The starting design was an antibody Fv set against a blue (type 1) copper domain-containing protein from an unclassified Gemmatimonadota bacterium. It lay across a face of the target's strands and reached an adjoining loop. Every structure and outcome here was computed, so effects on binding are informed guesses rather than measurements.

Target sequence: MRTNQPLVNLAATAEVVIEGIRFWTDTVTISAGQAVKWVNRDNLEHTVTFDARNAARLSGSLPPKGELAIQFDQPGTYAYHCTPHPTMKGVVVVK

Starting design: VH: QVQLQESGPGLVEPSGTLSLTCAVSGGSISSSYFWTWVRQTPGTGLEWIGEIHSSGITNYNPSLKSRVTISVDKSKNQFSLKLSSVIAADTAAYYCARVDGFYNSLAYWGQGTLVTVSS VL: DIQMTQSPSSLSASVGDRVSITCRASQNILFLVNWYQQKPGKAPKLLINAANELHSGVPSRVSGSGSGTDFTLTISSLQSEDFATYYCQQVWDLPLTFGQGTKVEIK

Predicted complex (target, then binder):
């Protein structure tokens, strides 16, 4: 499984908005090699934290009003949550 | 087609170490998969013990973490389970399995081996 | 840990019956549940991925549904080979956890 690589100007393929302590939407589908961009519209810190298998390679933080982009090179089903808000949950499906 | 087969002693004395090996054929243990141990008793049902990736990353069930070690022998195309300080409750059928990389499911299982903890 | 609770623990049914088995997760796991069948003396066999996606070779009378916390496995017309114990499994987070099983007995 390929992990998060140095960010270049990815033509973000899918966008997930974070607002009201929620991921909008909770499930996104992309093709392998494409990216997901999270856009934090809250004035709170959030994270995109993957399960223990993927956390070191894929997880990231978003300061208030920040953004995070992650490229997914391997097909799979990637569950994530926000660490300070563990009921905030999402999945990236990579085909 | 990948196939998995457990082997090891079927009887272990209390406070001893349970030691099992899973032989992998039809595929390589070095492939980028998690390789898994699961056990089953009538009383506890199916219980995930832990897993190892060919990179050496391990994840263990917190309920067993202090007693469990999973390792890979790439030269023999095998991975193994050691469970120390065994008690009667560790009597179970032990299965090895491979995690599917897309669904995170267990699509390939060994046939299982019974291990009894008794003196 | 995420607890998976199956209902019923066992059931008896006749060939041709529709049977349903439920599984409830202790927290939202979206669609990240799998289902397995196990016959006596054999390893579990994967039936369903991702709540509702049949694994290769599984007959179409087997189906899955649900999301969030409540999931259902349905066998639309029970056959004699469906006598087995069925398990759900969450794959949201580690440790991976299974339901306690539902034994389906054929009359």

Residues are numbered sequentially along each chain; H: and L: mark the binder's heavy and light chains, and unprefixed residues belong to the target.

On the strands, CDR-L1 placed L:L30, L:F31 and L:L32 around V91, with L:Q27 and L:N28 hydrogen-bonding to K89 and L:W92 lying against A79, Y80 and K89. From CDR-H3, H:F102 covered P75, G76 and K95 and made backbone hydrogen bonds with T77. The loop residue R53 met H:F34, H:E51, H:N104 and L:L94. Each round tested substitutions on the parent, the best design up to then.

In round 1, H:E51R, L:L30H and L:F31Q likely made the binder much looser than the parent. H:E51, in CDR-H2, had formed a salt bridge with R53, where arginine would bring a like charge. The other substitutions put polar groups on the hydrophobic patch around V91. The variant could not be placed reliably, so either explanation remained an inference.

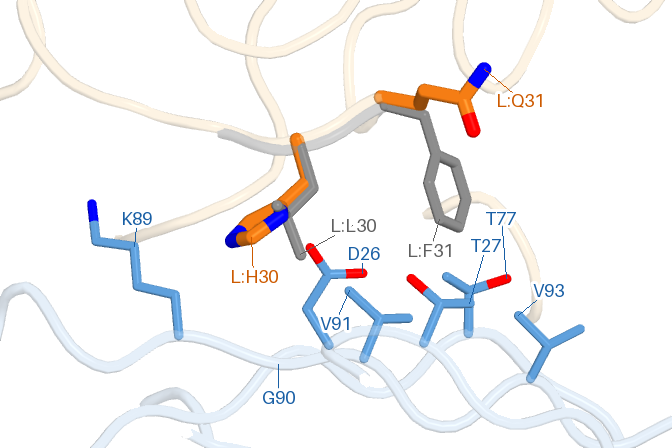
L:L30H and L:F31Q overlaid on the parent's pose near D26, T27 and V91, with old side chains gray, new ones orange and target residues blue. Each close-up shows one of several predicted models, with close polar atoms joined by dashes; the discussion ignores those that don't recur across predictions.

The round 2 variant, H:F102P with L:L94A, behaved in prediction as a severely compromised binder. Proline removed the aromatic ring covering P75, G76 and K95, while alanine shortened a CDR-L3 side chain resting against R53. No dependable binding geometry emerged, perhaps because two regions lost packing together.

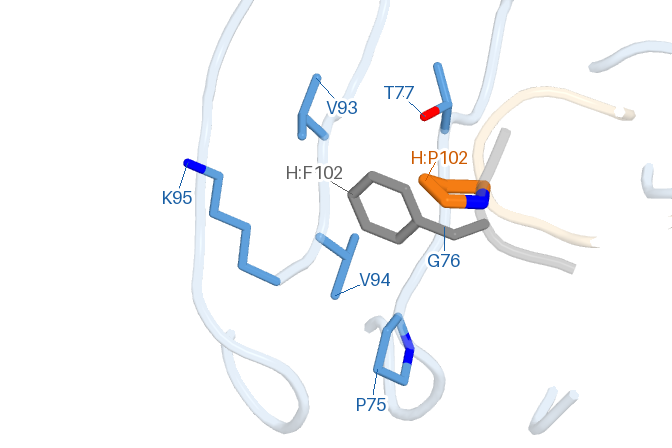
H:F102P superimposed on the parent's pose beside P75, G76, T77 and K95.

Once H:S32N, H:F102P and H:N104D were in the sequence, in round 3, predicted affinity was far lower. H:S32, in CDR-H1, had no lasting contact, whereas H:N104 had hydrogen-bonded to R53 and the T77 backbone. The new arrangement was unresolved; loss of the H:F102 ring was again a suspect.

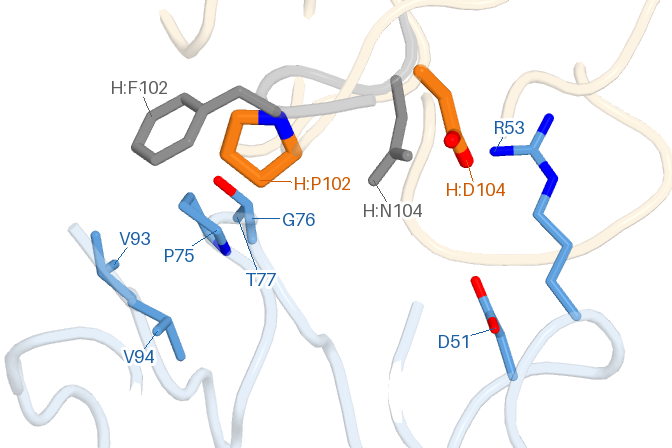
H:F102P and H:N104D overlaid on the parent's pose near R53, P75 and T77.

Round 4's H:S32G, L:N28Y and L:L30R variant was dropped, being predicted to bind much worse. L:N28 had made a backbone hydrogen bond to K89, and L:L30 had nestled against D26, G90 and V91. Arginine might pair with D26, but it is a poor substitute for leucine on a nonpolar surface and would sit near the positive K89. No trustworthy structure tested that reading.

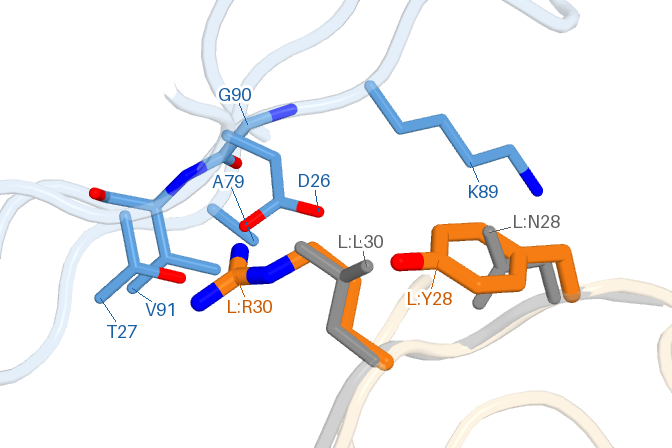
L:L30R and L:N28Y superimposed on the parent's pose near D26, K89 and V91.

Following L:Q27R, L:L32V and L:L94V in round 5, the binder was expected to hold the target far less tightly, and its placement was uncertain. Arginine replaced a hydrogen-bond partner of K89 with a like charge. The valines, shorter than leucine, may have fallen short of A79 and V91 at L:32 and of R53 at L:94.

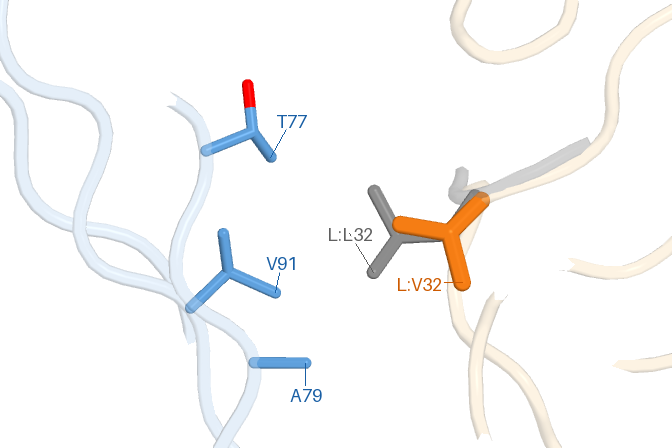
L:L32V overlaid on the parent's pose next to T77, A79 and V91.

In round 6, H:E51L, H:V99E and L:L30M likely loosened binding greatly. Leucine could not keep the salt bridge to R53, and a new acid at H:99, a CDR-H3 position that had only grazed R53, apparently did not rescue the design. Methionine kept L:30 hydrophobic, but with no settled complex its own effect was unknown.

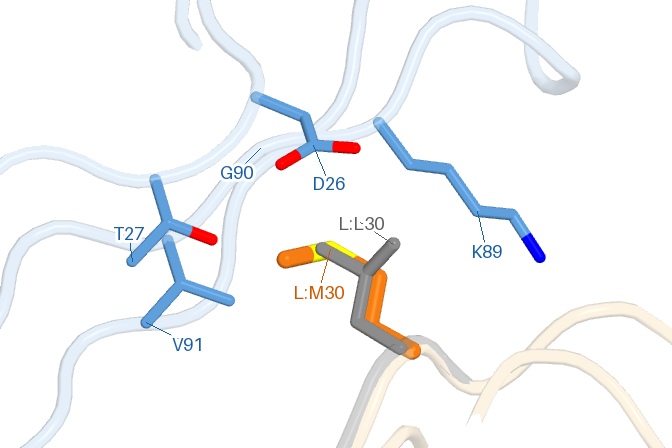
L:L30M superimposed on the parent's pose near D26, G90 and V91.

Round 7 paired H:N104D with L:D93E, and the variant was modelled as a badly compromised binder. Aspartate could attract R53 but lacks the amide donor suited to the T77 backbone. L:D93, in CDR-L3, had just brushed D51, so a longer acid might have increased repulsion. The model offered no reliable geometry to distinguish these possibilities.

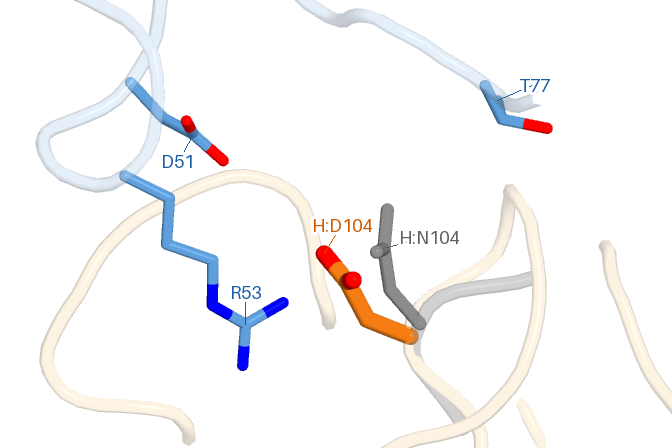
H:N104D overlaid on the parent's pose near D51, R53 and T77.

With L:N28S and L:D93G in place for round 8, computed affinity was lower. Serine preserved the backbone hydrogen bond to K89. Glycine gave up the faint contact with D51, and L:F31 lost its contact with T77. These small changes explained the decline only weakly, though glycine may also have made CDR-L3 more flexible.

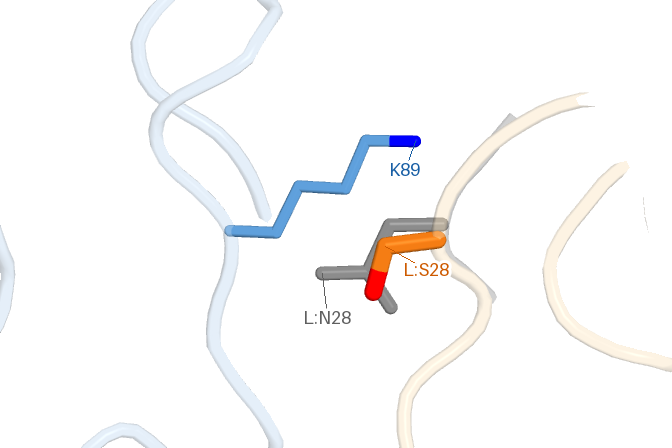
L:N28S beside the target's K89.

The H:F34W and H:F102S variant of round 9 was set aside as a far weaker predicted binder, without a credible docked structure. Tryptophan enlarged the CDR-H1 ring against R53 and may have crowded it. Serine offered little surface to cover P75, G76 and the aliphatic stem of K95.

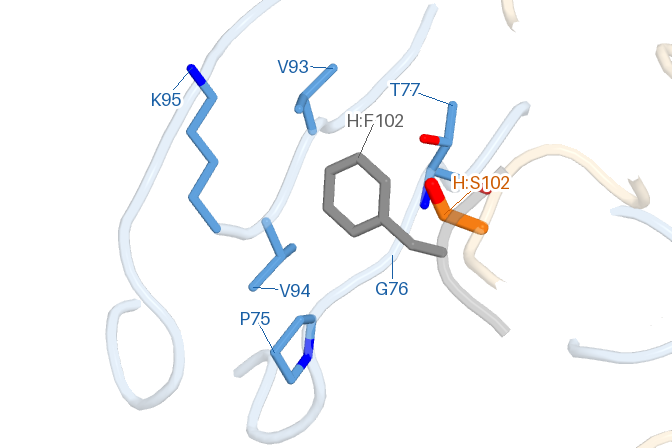
H:F102S superimposed on the parent's pose near P75, G76 and K95.

After H:S32V, H:F34Y and H:F102W in round 10, the binder was predicted to grip much less tightly. H:32 had been clear of the target, and both contacting positions stayed aromatic. Although the complex could not be positioned with confidence, the result suggested that an added hydroxyl by R53 or a larger ring by G76 might fit poorly.

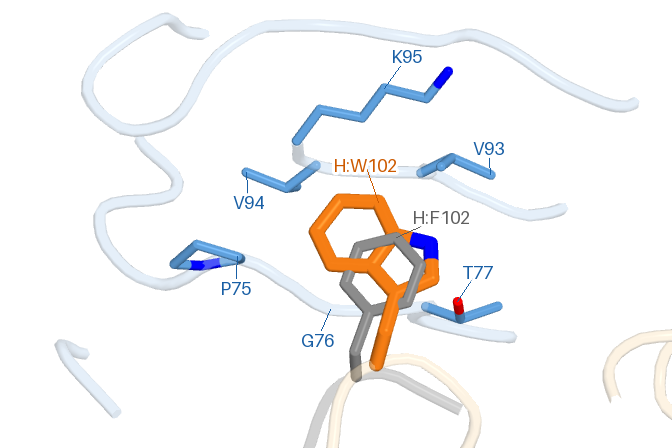
H:F102W overlaid on the parent's pose near P75, G76, T77 and K95.

In round 11, H:F34Y and H:E51S probably made a much looser binder. Both altered partners of R53: the ring gained a hydroxyl, and the salt-bridging acid became short and neutral. As with the other H:E51 replacements, the binding mode became uncertain, consistent with R53 needing that countercharge.

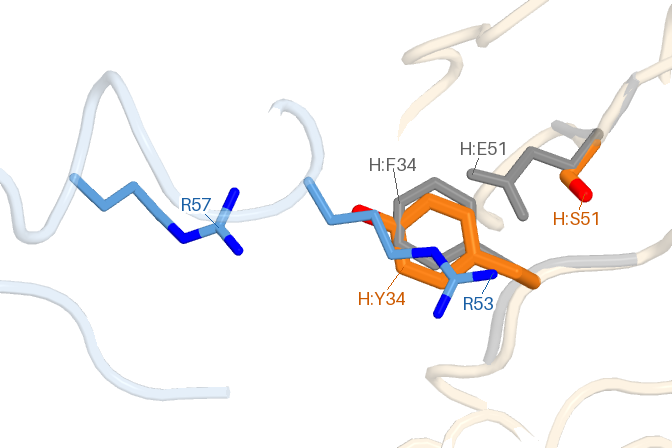
H:F34Y and H:E51S superimposed on the parent's pose near R53 and R57.

Round 12's variant, H:G101K, H:N104D and L:N52S, behaved in prediction as an improved binder and became the parent. H:D104 formed a salt bridge with R53 in place of asparagine's hydrogen bonds to R53 and T77. H:K101, like the glycine, only skimmed P75 and G76, and L:52, in CDR-L2, remained off the target. H:F102 gained contact with V93, while L:L32 shifted from V91 to T77. The salt bridge was a plausible benefit, but H:N104D had also appeared in rounds 3 and 7, so its value presumably depended on the accompanying substitutions.

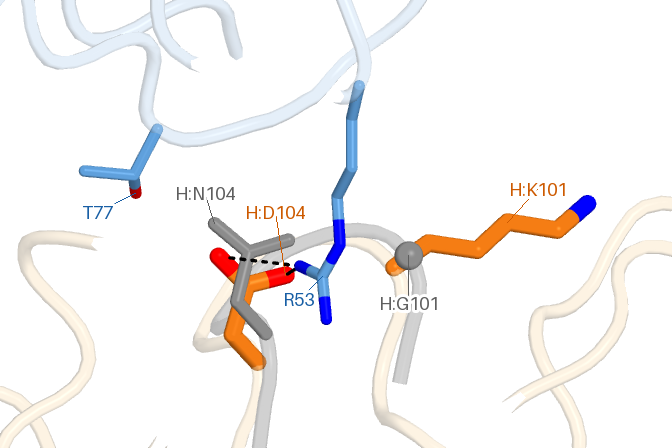
H:N104D and H:G101K with the target's R53 and T77.

Once L:L94A and L:L96Y were added in round 13, predicted affinity was higher, and this variant became the parent. L:A94 let go of R53 and lightly touched A52, while L:96 went from a marginal contact to resting its new ring against R53. H:V99 and H:D104 also closed onto R53, although H:D104 now lay near the like-charged D51. Aromatic rings suit arginine's flat, positive group, and alanine may have made room for tyrosine. Neither substitution was tested alone.

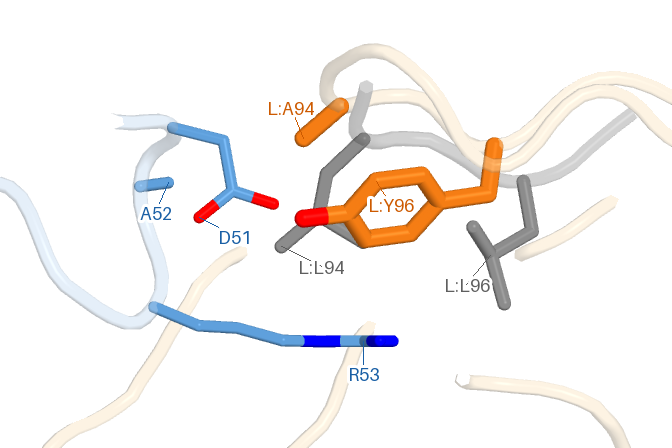
L:L96Y and L:L94A near D51, A52 and R53.

The round 14 variant, H:F34S, H:N59E and L:F31Y, was discarded, with much worse binding expected and no firm placement. Serine removed a ring beside R53. Glutamate put a charge on a CDR-H2 position that had leaned on A52, next to the acidic D51. Tyrosine added a hydroxyl to the ring lying on T77 and V91. Any of these could have contributed.

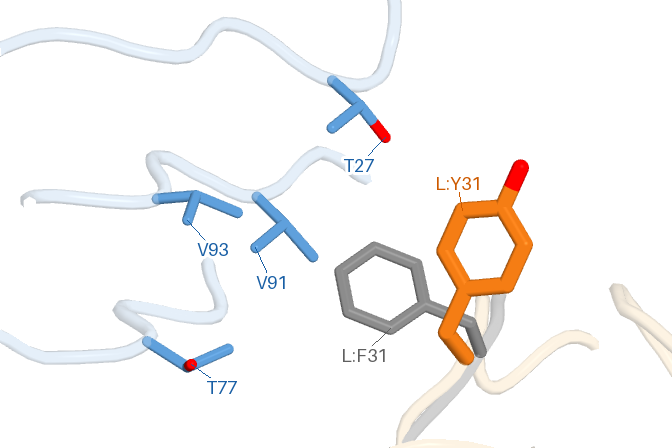
L:F31Y overlaid on the parent's pose near T27, T77, V91 and V93.

Following H:F34L, H:F102Y and L:L32Y in round 15, modelled binding was far less tight. Leucine lacked the flat face that H:F34 had offered R53. The tyrosines added a hydroxyl to the ring over P75 and G76 and considerable bulk against T77. Crowding was conceivable, but the structure was too uncertain to show it.

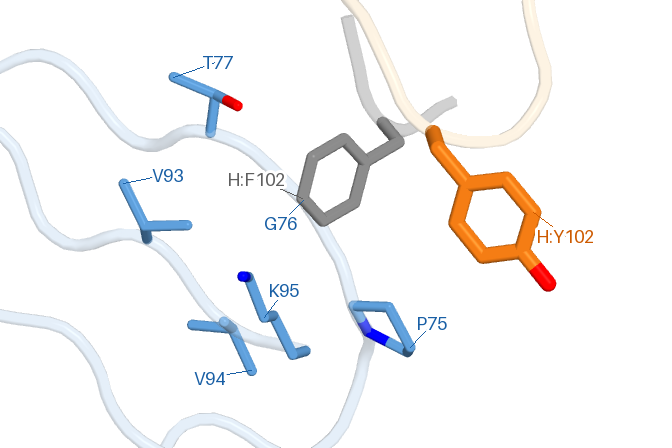
H:F102Y superimposed on the parent's pose near P75, G76, T77 and K95.

In round 16, H:F34W, H:F102Y and L:Y96T likely left the binder much looser than the parent. Threonine removed the newly acquired ring against R53 while tryptophan enlarged another, and H:102 again carried a hydroxyl. No convincing complex formed in the model, possibly because the enclosure around R53 was disturbed.

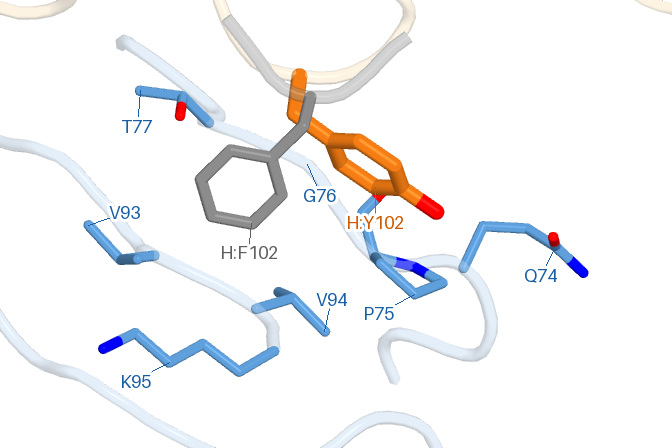
H:F102Y overlaid on the parent's pose near Q74, P75, G76 and K95.

Round 17's H:Y33N and H:F102P variant was computed to be a compromised binder. H:33, in CDR-H1, had no steady contact before or after. H:P102 kept the backbone hydrogen bonds with T77 and still met G76, but lost P75 and K95, suggesting that the ring supplied packing the backbone could not replace. Elsewhere, H:V99 left R53 and L:F31 traded T77 for V93; L:D93 approached the like-charged D51 as H:D104 moved away from it.

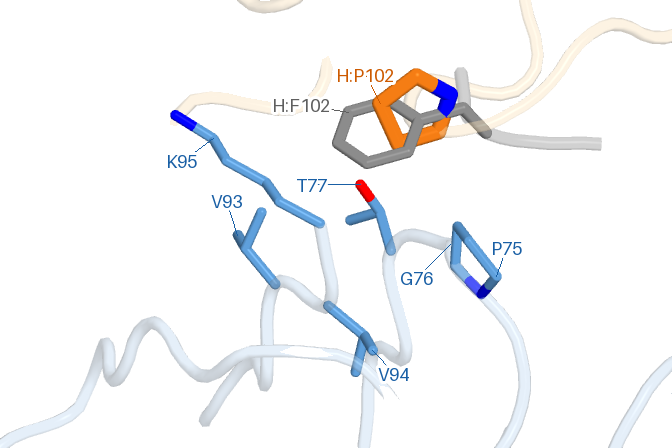
H:F102P beside P75, G76, T77 and K95.

The best design overall came from round 13 and carried H:G101K, H:N104D, L:N52S, L:L94A and L:L96Y. It was predicted to bind far better than the starting design, with moderate confidence in its interface.

Final design: VH: QVQLQESGPGLVEPSGTLSLTCAVSGGSISSSYFWTWVRQTPGTGLEWIGEIHSSGITNYNPSLKSRVTISVDKSKNQFSLKLSSVIAADTAAYYCARVDKFYDSLAYWGQGTLVTVSS VL: DIQMTQSPSSLSASVGDRVSITCRASQNILFLVNWYQQKPGKAPKLLINAASELHSGVPSRVSGSGSGTDFTLTISSLQSEDFATYYCQQVWDAPYTFGQGTKVEIK

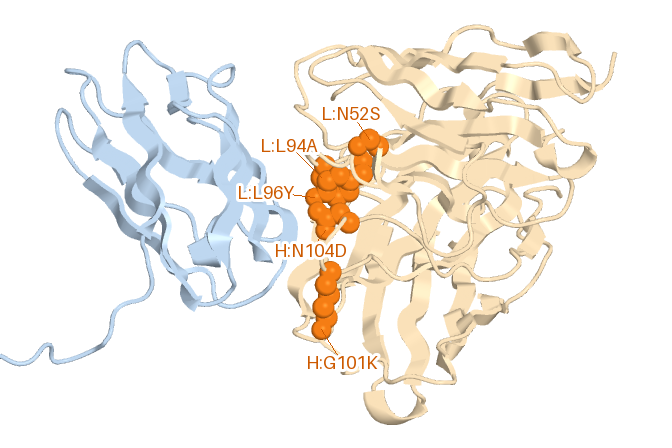
The whole final complex, with the target pale blue, the binder pale orange and side chains that differ from the start as orange spheres.

For this target, the predictions favored enclosing R53 with acids at H:51 and H:104, phenylalanine at H:34, tyrosine at L:96 and valine at H:99, alongside a small residue at L:94. They favored phenylalanine at H:102 over P75, G76 and K95, with its backbone bonded to T77. On the strands, they favored hydrophobic L:L30, L:F31, L:L32 and L:W92 across the surface around V91 and T77, edged by neutral hydrogen-bond partners for K89 at L:27 and L:28.

The predictions disfavored removing the H:51 acid, resizing or hydroxylating the interface phenylalanines, putting polar groups on the V91 patch, and adding positive charge near R53 or K89. Because every round combined substitutions, these preferences are better supported as a pattern than at any single position.